Researcher: The target is a bacterial DUF971 domain-containing protein, with this sequence: MDPKQIDTDDQGRLRISWKDGQTTHYTPRQLRLACPCAQCVEEWTGAKLLDPDTVPENILLLETELVGRYALNFKWSDFHSTGIFSFDMLRRMAGLEP

The starting binder is a nanobody: QVQLVETGGGLVQAGGSLRLSCVASGGSVIIKAMGWFRQAPGKERDFVAGIVIRSGSTYYQDSVKGRFTISRDNAKNTVYLQMNSLKPEDTAVYYCKALVRRYGRGDKAYFVWGRGTLVTVSS

Co-folded model of the target and the binder:
């Protein structure tokens, strides 16, 4: 399912309006803790490498960028930027079908 | 092309203070965030402190909280790191890092590193 619009709400959350009419919201901390990159998740086991205690409670989402036509990349205020969040992943995080 | 230049490193006795500066120059850019990392011999670069330019929010590694203060001068595109109560374990090369965006349609934000400044804290 493709997004129709991607923006940030007045609370600093990522907001996605989907073409099926659904709207989802994600806090910066929710996204940061879920980062799927090789620095945050061990590739072979799927074990979390990221220590949640190293992620500030006040973490901010500084930049959102499209990756191809299928995903987003984020830059956070802790200077992390290596995660690729597919739209399928973002829908599953919100309890929606891909 | 944006360049970051660090100054203020040097040798200081334990318990002393130093103030690092990082000046951003070059290019027509918006600076979104600036921060400091450090690399001790044989170690990876570790985050020390950061500041988000628009909001002014500051972030610190736990081991430096209460001792180090990050600040900025908007007019000079400069970020400072005031380091107080220095310890031998603070000895490292300190690097400035910035998240910048060039003016222009479609430009993406990217990171820039400085060349580093050496801080040595003797016992």
């Amino acid at each position: 399912m493709d997004p129709k619009q991607i923006d940030t709400d007045d609370q600093g959350r990522l907001r996605i309006s989907w073409k099926d009419g659904q709207t989802t919201h994600y806090t910066p901390r929710q996204l940061r803790l879920a980062c799927p990159c090789a620095q945050c998740v061990e590739e072979w086991t799927g074990a979390k490498l990221l220590d949640p205690d190293t992620v500030p409670e006040n973490i901010l989402l500084l930049e959102t960028e499209l990756v191809g036509r299928y995903a987003l990349n984020f830059k956070w205020s802790d200077f992390h930027s290596t995660g690729i969040f597919s739209f399928d992943m973002l829908r599953r995080m919100a309890g929606l079908e891909p | 092309q944006v360049q970051l230049v660090e100054t203020g490193g040097g040798l200081v006795q334990a318990g002393g203070s130093l103030r690092l500066s990082c000046v951003a120059s070059g290019g027509s850019v918006i600076i979104k965030a600036m921060g400091w990392f450090r690399q001790a011999p044989g170690k990876e670069r570790d985050f020390v402190a950061g500041i988000v330019i628009r909001s002014g929010s500051t972030y610190y590694q736990d081991s430096v909280k209460g001792r180090f203060t990050i600040s900025r001068d908007n007019a000079k595109n400069t970020v400072y790191l005031q380091m107080n109560s220095l310890k031998p374990e603070d000895t490292a090369v300190y690097y400035c890092k910035a998240l910048v965006r060039r003016y222009g349609r479609g430009d993406k934000a990217y990171f820039v590193w400085g060349r580093g400044t050496l801080v040595t804290v003797s016992s």

How does it sit on the target?

Modeller: All the structures and outcomes here are computed from predicted interfaces rather than measured. Numbering runs sequentially along each chain, without an antibody scheme.

The binder's A33, F37, F47, K97 and F111 gather around the target's F79. In CDR2, V52 rests against target L60, while Y59 lies along target P56, N58 and S77. In CDR3, L99 meets target L62 and K75, and K108 touches target E65. The binder's K32 and R101 both form salt bridges with target E63. This design is our first template, and any candidate that beats the template takes its place.

Researcher: What does K97→L do in CDR3?

Modeller: It is predicted to impair binding. The lysine lies against the target's F79, whereas the leucine candidate has no reliable placement. Leucine is hydrophobic, but its shorter, branched shape may be a poor substitute for lysine's flexible chain beside that ring.

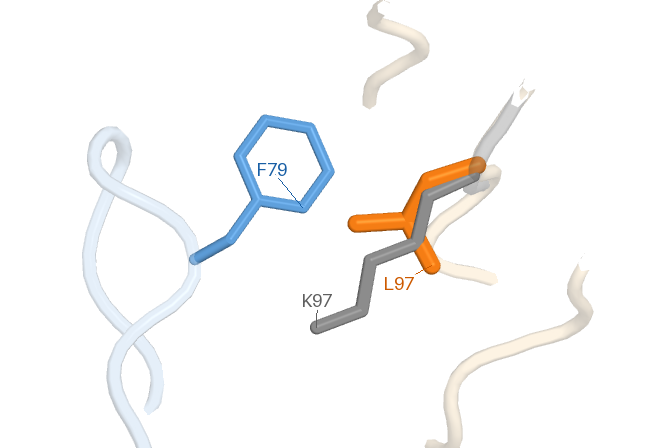
K97→L is laid onto the template's pose, with the old side chain gray, the new one orange and the target's F79 blue. Dashes in these pictures mark polar contacts in a single prediction; the text goes by what most predictions agree on, which may be fewer bonds.

Researcher: And L99→W, in the same loop?

Modeller: This replacement is also predicted to impair binding. L99 fits against the target's L62 and K75, and with tryptophan the complex cannot be modelled confidently. The large double ring may need more room than this spot offers.

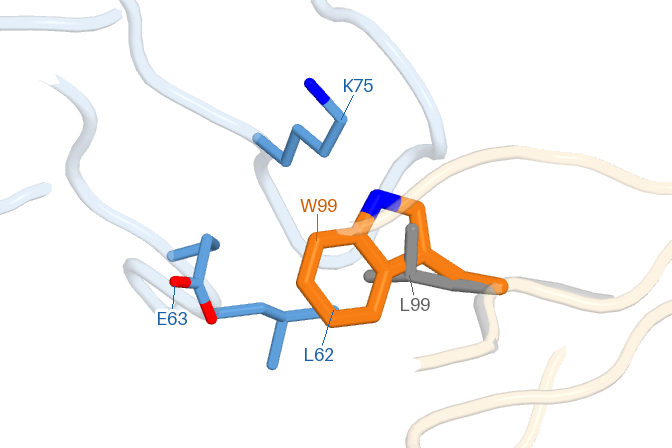
L99→W is overlaid on the template's pose beside target L62, E63 and K75.

Researcher: How does S57→V fare in CDR2?

Modeller: It is predicted to improve binding greatly, and this candidate becomes the template. Serine has no consistent partner, while valine settles against the target's L60. Exchanging a hydroxyl for nonpolar surface plausibly suits that leucine, extending the hydrophobic contact already made by the binder's V52.

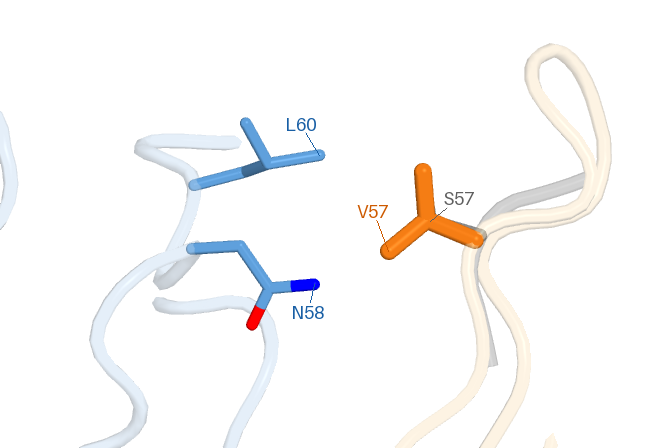
S57→V is shown with target N58 and L60.

Researcher: What about T58→L next door?

Modeller: Predicted binding is about the same, so the template keeps threonine. Both side chains only graze the target's N58, and the added hydrophobic bulk apparently finds nothing to cover.

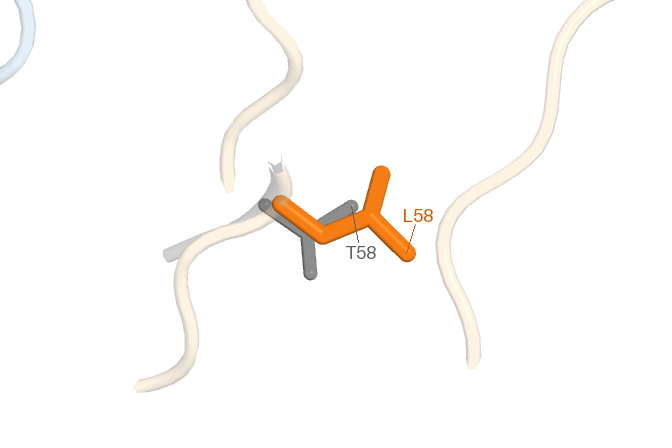
T58→L is shown with no target residue near enough to draw.

Researcher: Does R54→S, also in CDR2, change anything?

Modeller: It makes little difference to predicted binding, and R54 stays. Neither arginine nor serine holds a lasting contact with the target, which suggests that this positive charge contributes little to the interface.

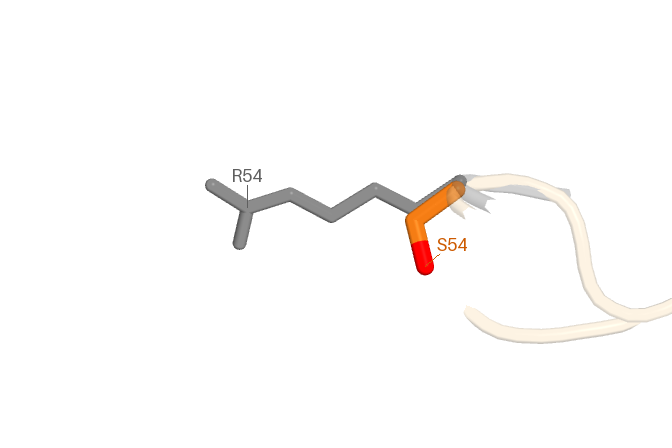
R54→S appears without any target residue in drawing range.

Researcher: What happens with Y59→W/F111→Y, spanning CDR2 and CDR3?

Modeller: Together they are predicted to impair binding severely. Y59 lies against the target's P56, N58 and S77, hydrogen bonding to S77 and the backbone of N58. In this template, F111 contacts target K75, F79 and S81. The candidate has no dependable pose. Tryptophan lacks tyrosine's hydroxyl, and tyrosine at 111 adds one to a packed ring, so either replacement could be responsible.

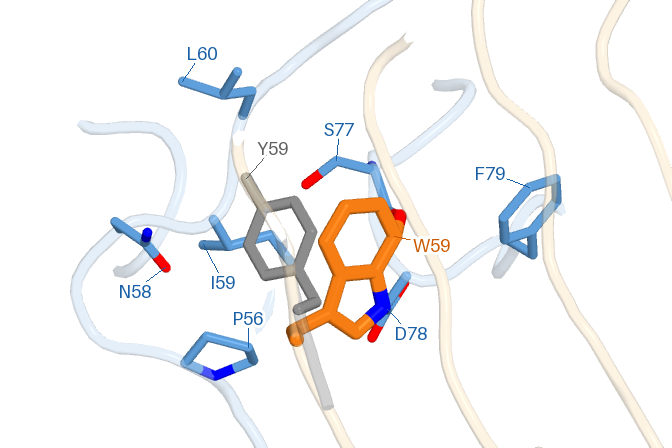
Y59→W is shown among target P56, N58, I59, L60, S77, D78 and F79.

Researcher: What does A33→F do in CDR1?

Modeller: It is predicted to impair binding sharply. Alanine's methyl group touches the target's F79, and with phenylalanine the binder's placement becomes uncertain. A rigid aromatic ring probably crowds the space where F79 sits.

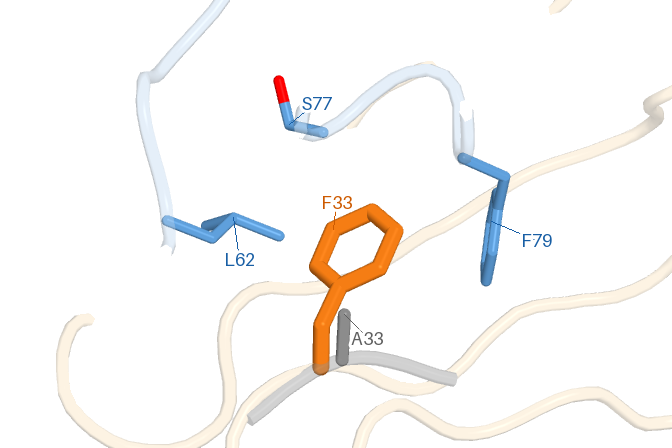
A33→F appears beside target L62, S77 and F79.

Researcher: And the pair Y59→E/K97→R?

Modeller: That candidate is predicted to impair binding greatly. The template has Y59's packing and hydrogen bonds around target N58 and S77, plus K97 against target F79, but no trustworthy arrangement emerges for the replacements. Glutamate trades a broad ring for a negative charge, while arginine keeps lysine's charge on a bulkier tip. Their effects cannot be separated.

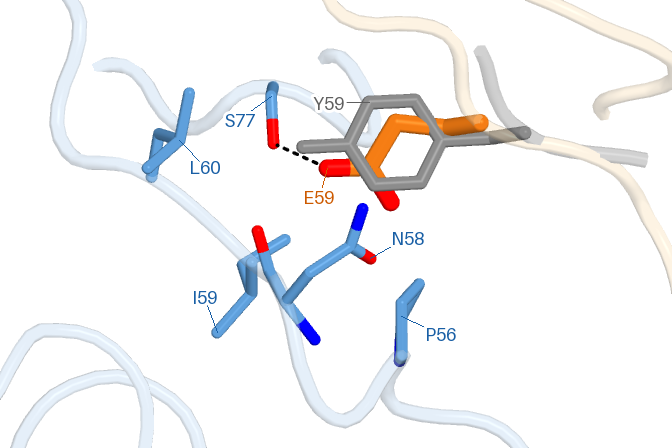
Y59→E is drawn with target P56, N58, I59, L60 and S77.

Researcher: How about R101→Q in CDR3?

Modeller: Glutamine is predicted to impair binding. R101 forms a salt bridge with the target's E63, and the neutral amide finds no regular partner. Elsewhere, the binder's K32 gains a hydrogen bond to the backbone of target L62, while V57 loses its contact with target L60. The missing charge pair is the likeliest cause, though those shifts may also count.

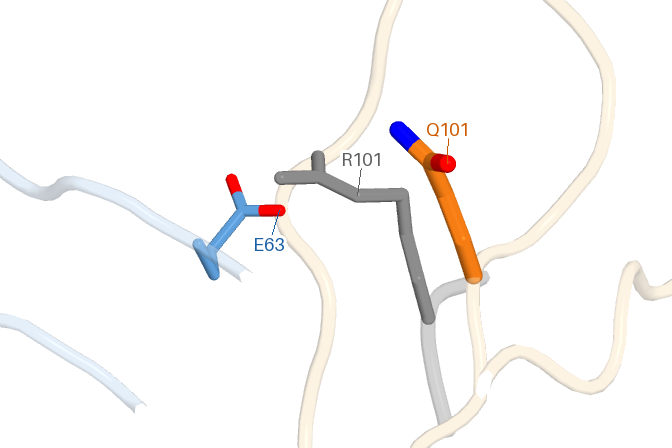
R101→Q is shown with the target's E63.

Researcher: What comes of S55→V/K108→R, in CDR2 and CDR3?

Modeller: The pair is predicted to improve binding, and both replacements join V57 in the template. Position 55 only brushes the target's L60, before and after. K108 scarcely reaches target E65 in the outgoing template, but arginine lies against it, forms a salt bridge with it and hydrogen bonds to the backbone of target L66. Arginine's broad guanidinium group can serve several acceptors at once, which offers a plausible explanation, although neither replacement is tested alone.

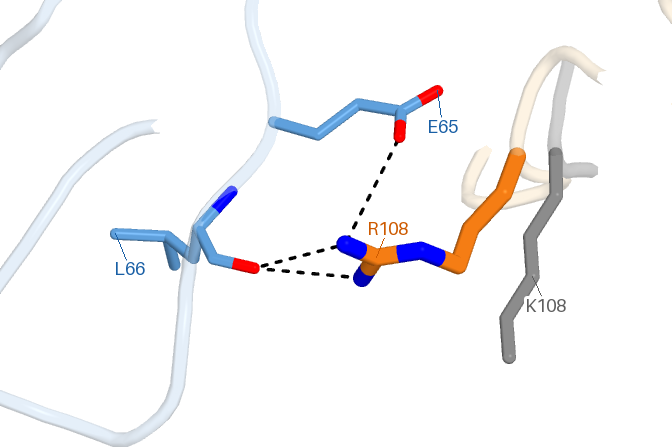
K108→R is shown alongside target E65 and L66.

Researcher: Back in CDR1, what does A33→L give?

Modeller: Leucine is predicted to improve binding and is carried into the template. Where alanine touches only the target's F79, leucine also reaches target L62 and S77. It seems to fill spare room with a side chain smaller and more adaptable than the phenylalanine tried here.

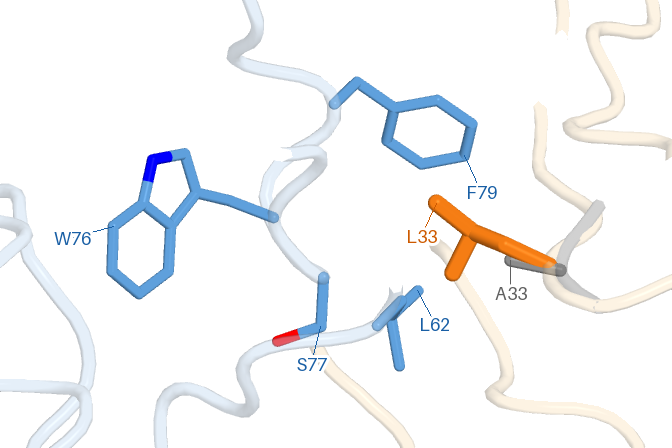
A33→L appears with target L62, W76, S77 and F79.

Researcher: What about V57→A in CDR2?

Modeller: Binding is predicted to stay much the same, and valine remains. Valine rests on the target's L60, which alanine hardly reaches, so that contact alone does not explain the earlier large gain over serine. Perhaps losing the hydroxyl matters more than adding bulk, or perhaps the present template depends less on this spot.

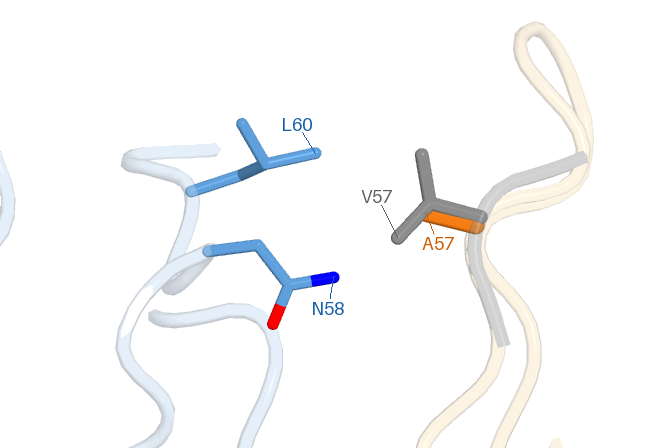
V57→A is drawn near target N58 and L60.

Researcher: How does L99→D fare in CDR3?

Modeller: It is predicted to impair binding severely. Leucine nestles against the target's L62 and K75, and the aspartate candidate cannot be placed with confidence. A nearby lysine might seem to invite an acid, but the contact probably relies on nonpolar surface, where burying a charge is costly. Taken with tryptophan, this suggests that both size and polarity matter.

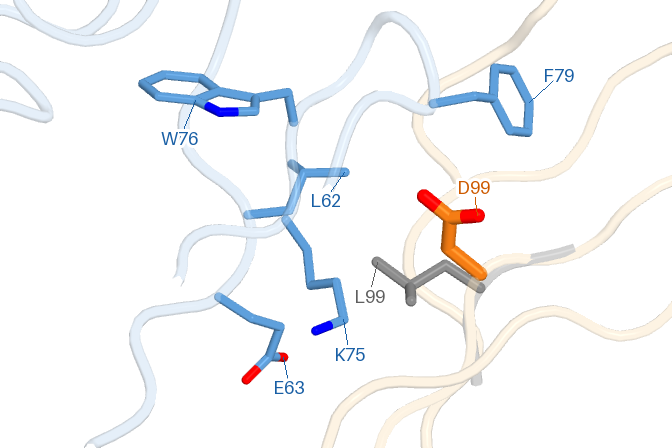
L99→D is laid onto the template's pose among target L62, E63, K75, W76 and F79.

Researcher: And T58→Q in CDR2?

Modeller: No appreciable change in binding is predicted, so threonine stays. Its glancing touch on the target's N58 gives way to no persistent contact at all. With leucine and glutamine both tolerated, this side chain looks peripheral.

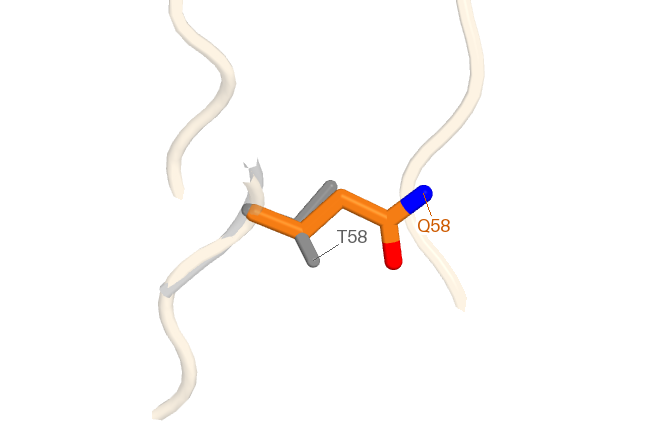
T58→Q appears with no target residue close enough to include.

Researcher: What does G35→I do in CDR1?

Modeller: This replacement is predicted to impair binding greatly. Glycine sits just within reach of the target's F79, and isoleucine leaves the pose unresolved. Having no side chain may be glycine's contribution, since it leaves room for the target's ring and the binder residues around it.

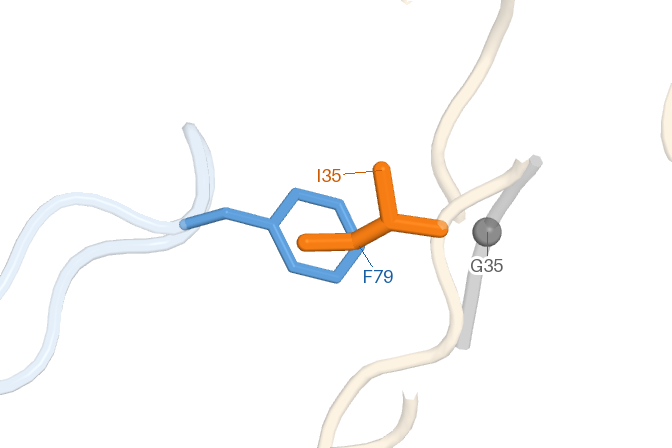
G35→I is superimposed on the template's pose next to target F79.

Researcher: What about its neighbour, M34→K?

Modeller: Lysine there is predicted to impair binding markedly. Both residues make only marginal contact with the target's F79, although the binder's V52 loses its packing against target L62. These contacts hardly explain so large an effect. This position usually points into a nanobody's core, so a charge could disturb the support for the binding loops.

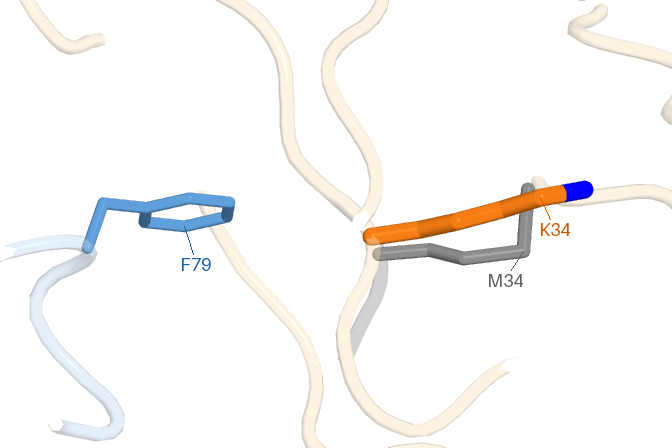
M34→K is shown with the target's F79.

Researcher: How does S28→D/L33→G turn out, both in CDR1?

Modeller: The combination is predicted to impair binding heavily. Position 28 has no stable target contact as either serine or aspartate, while glycine at 33 gives up leucine's contacts with target L62, S77 and F79. Emptying that space is a likely cause, but an effect of the added charge cannot be excluded.

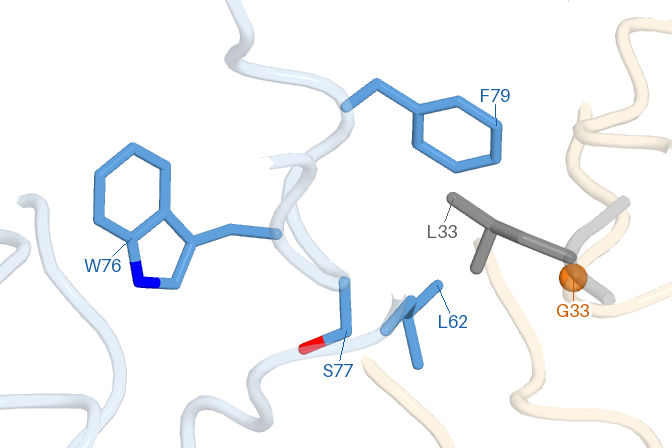
L33→G is drawn among target L62, W76, S77 and F79.

Researcher: And V55→F in CDR2?

Modeller: Predicted binding is essentially unchanged, and the template retains valine. Either side chain merely skims the target's L60. The position seems to lie at the rim, where a larger group fits without adding useful packing.

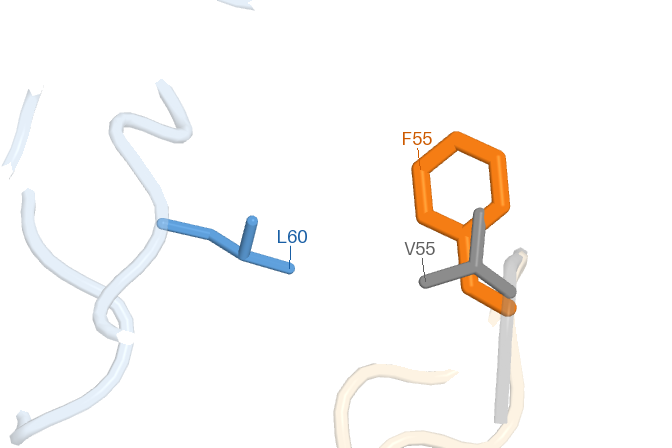
V55→F appears beside target L60.

Researcher: What does G35→K do in CDR1?

Modeller: It is predicted to impair binding severely. Glycine lightly touches the target's F79, and the lysine candidate has no credible pose. Since hydrophobic isoleucine and charged lysine both fare badly, lack of space is the simplest reading.

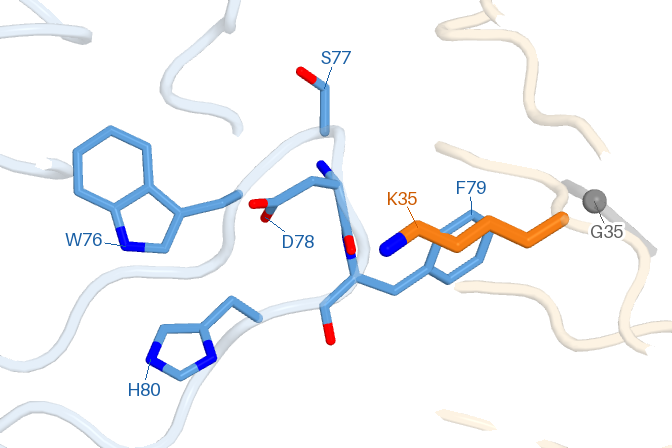
G35→K is laid onto the template's pose with target W76, S77, D78, F79 and H80.

Researcher: Which design comes out best overall?

Modeller: The one carrying A33→L/S55→V/S57→V/K108→R. Together these replacements are predicted to improve binding greatly over the start, and the interface is modelled with confidence. Its sequence is: QVQLVETGGGLVQAGGSLRLSCVASGGSVIIKLMGWFRQAPGKERDFVAGIVIRVGVTYYQDSVKGRFTISRDNAKNTVYLQMNSLKPEDTAVYYCKALVRRYGRGDRAYFVWGRGTLVTVSS

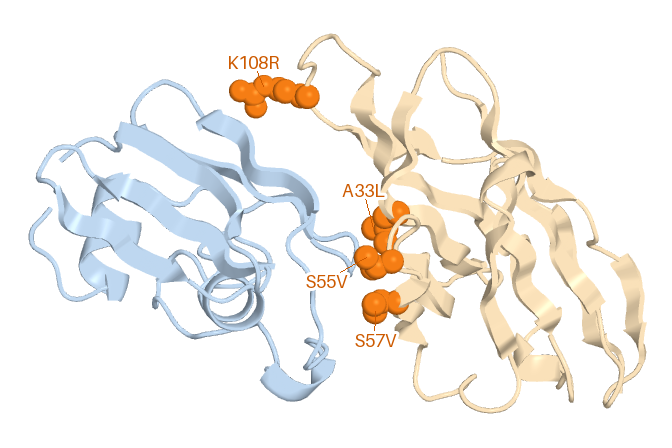
The final complex shows the target in pale blue and the binder in pale orange, with side chains that differ from the start as orange spheres.

Researcher: So what does this target want from a binder?

Modeller: The predictions favor a closely fitted pocket for the target's F79, lined by the binder's L33, F37, F47, K97 and F111, with glycine at 35 apparently leaving room. They favor medium-sized hydrophobic side chains at binder positions 33 and 99, where leucines meet target L62. In CDR2, they favor small nonpolar residues at 57 near target L60, and retaining Y59 with its hydrogen bonds to target N58 and S77, though Y59 is only ever replaced alongside another residue.

Opposite the target's acidic E63 and E65, the preferred design offers positive charge from K32, R101 and R108, with the evidence for R108 coming from a paired replacement. Binder positions 54, 55 and 58 look tolerant. The predictions argue against large rings at 33 or 99, an acid at 99, bulk at 35, lysine at 34, leucine at 97 and removing the charge at 101.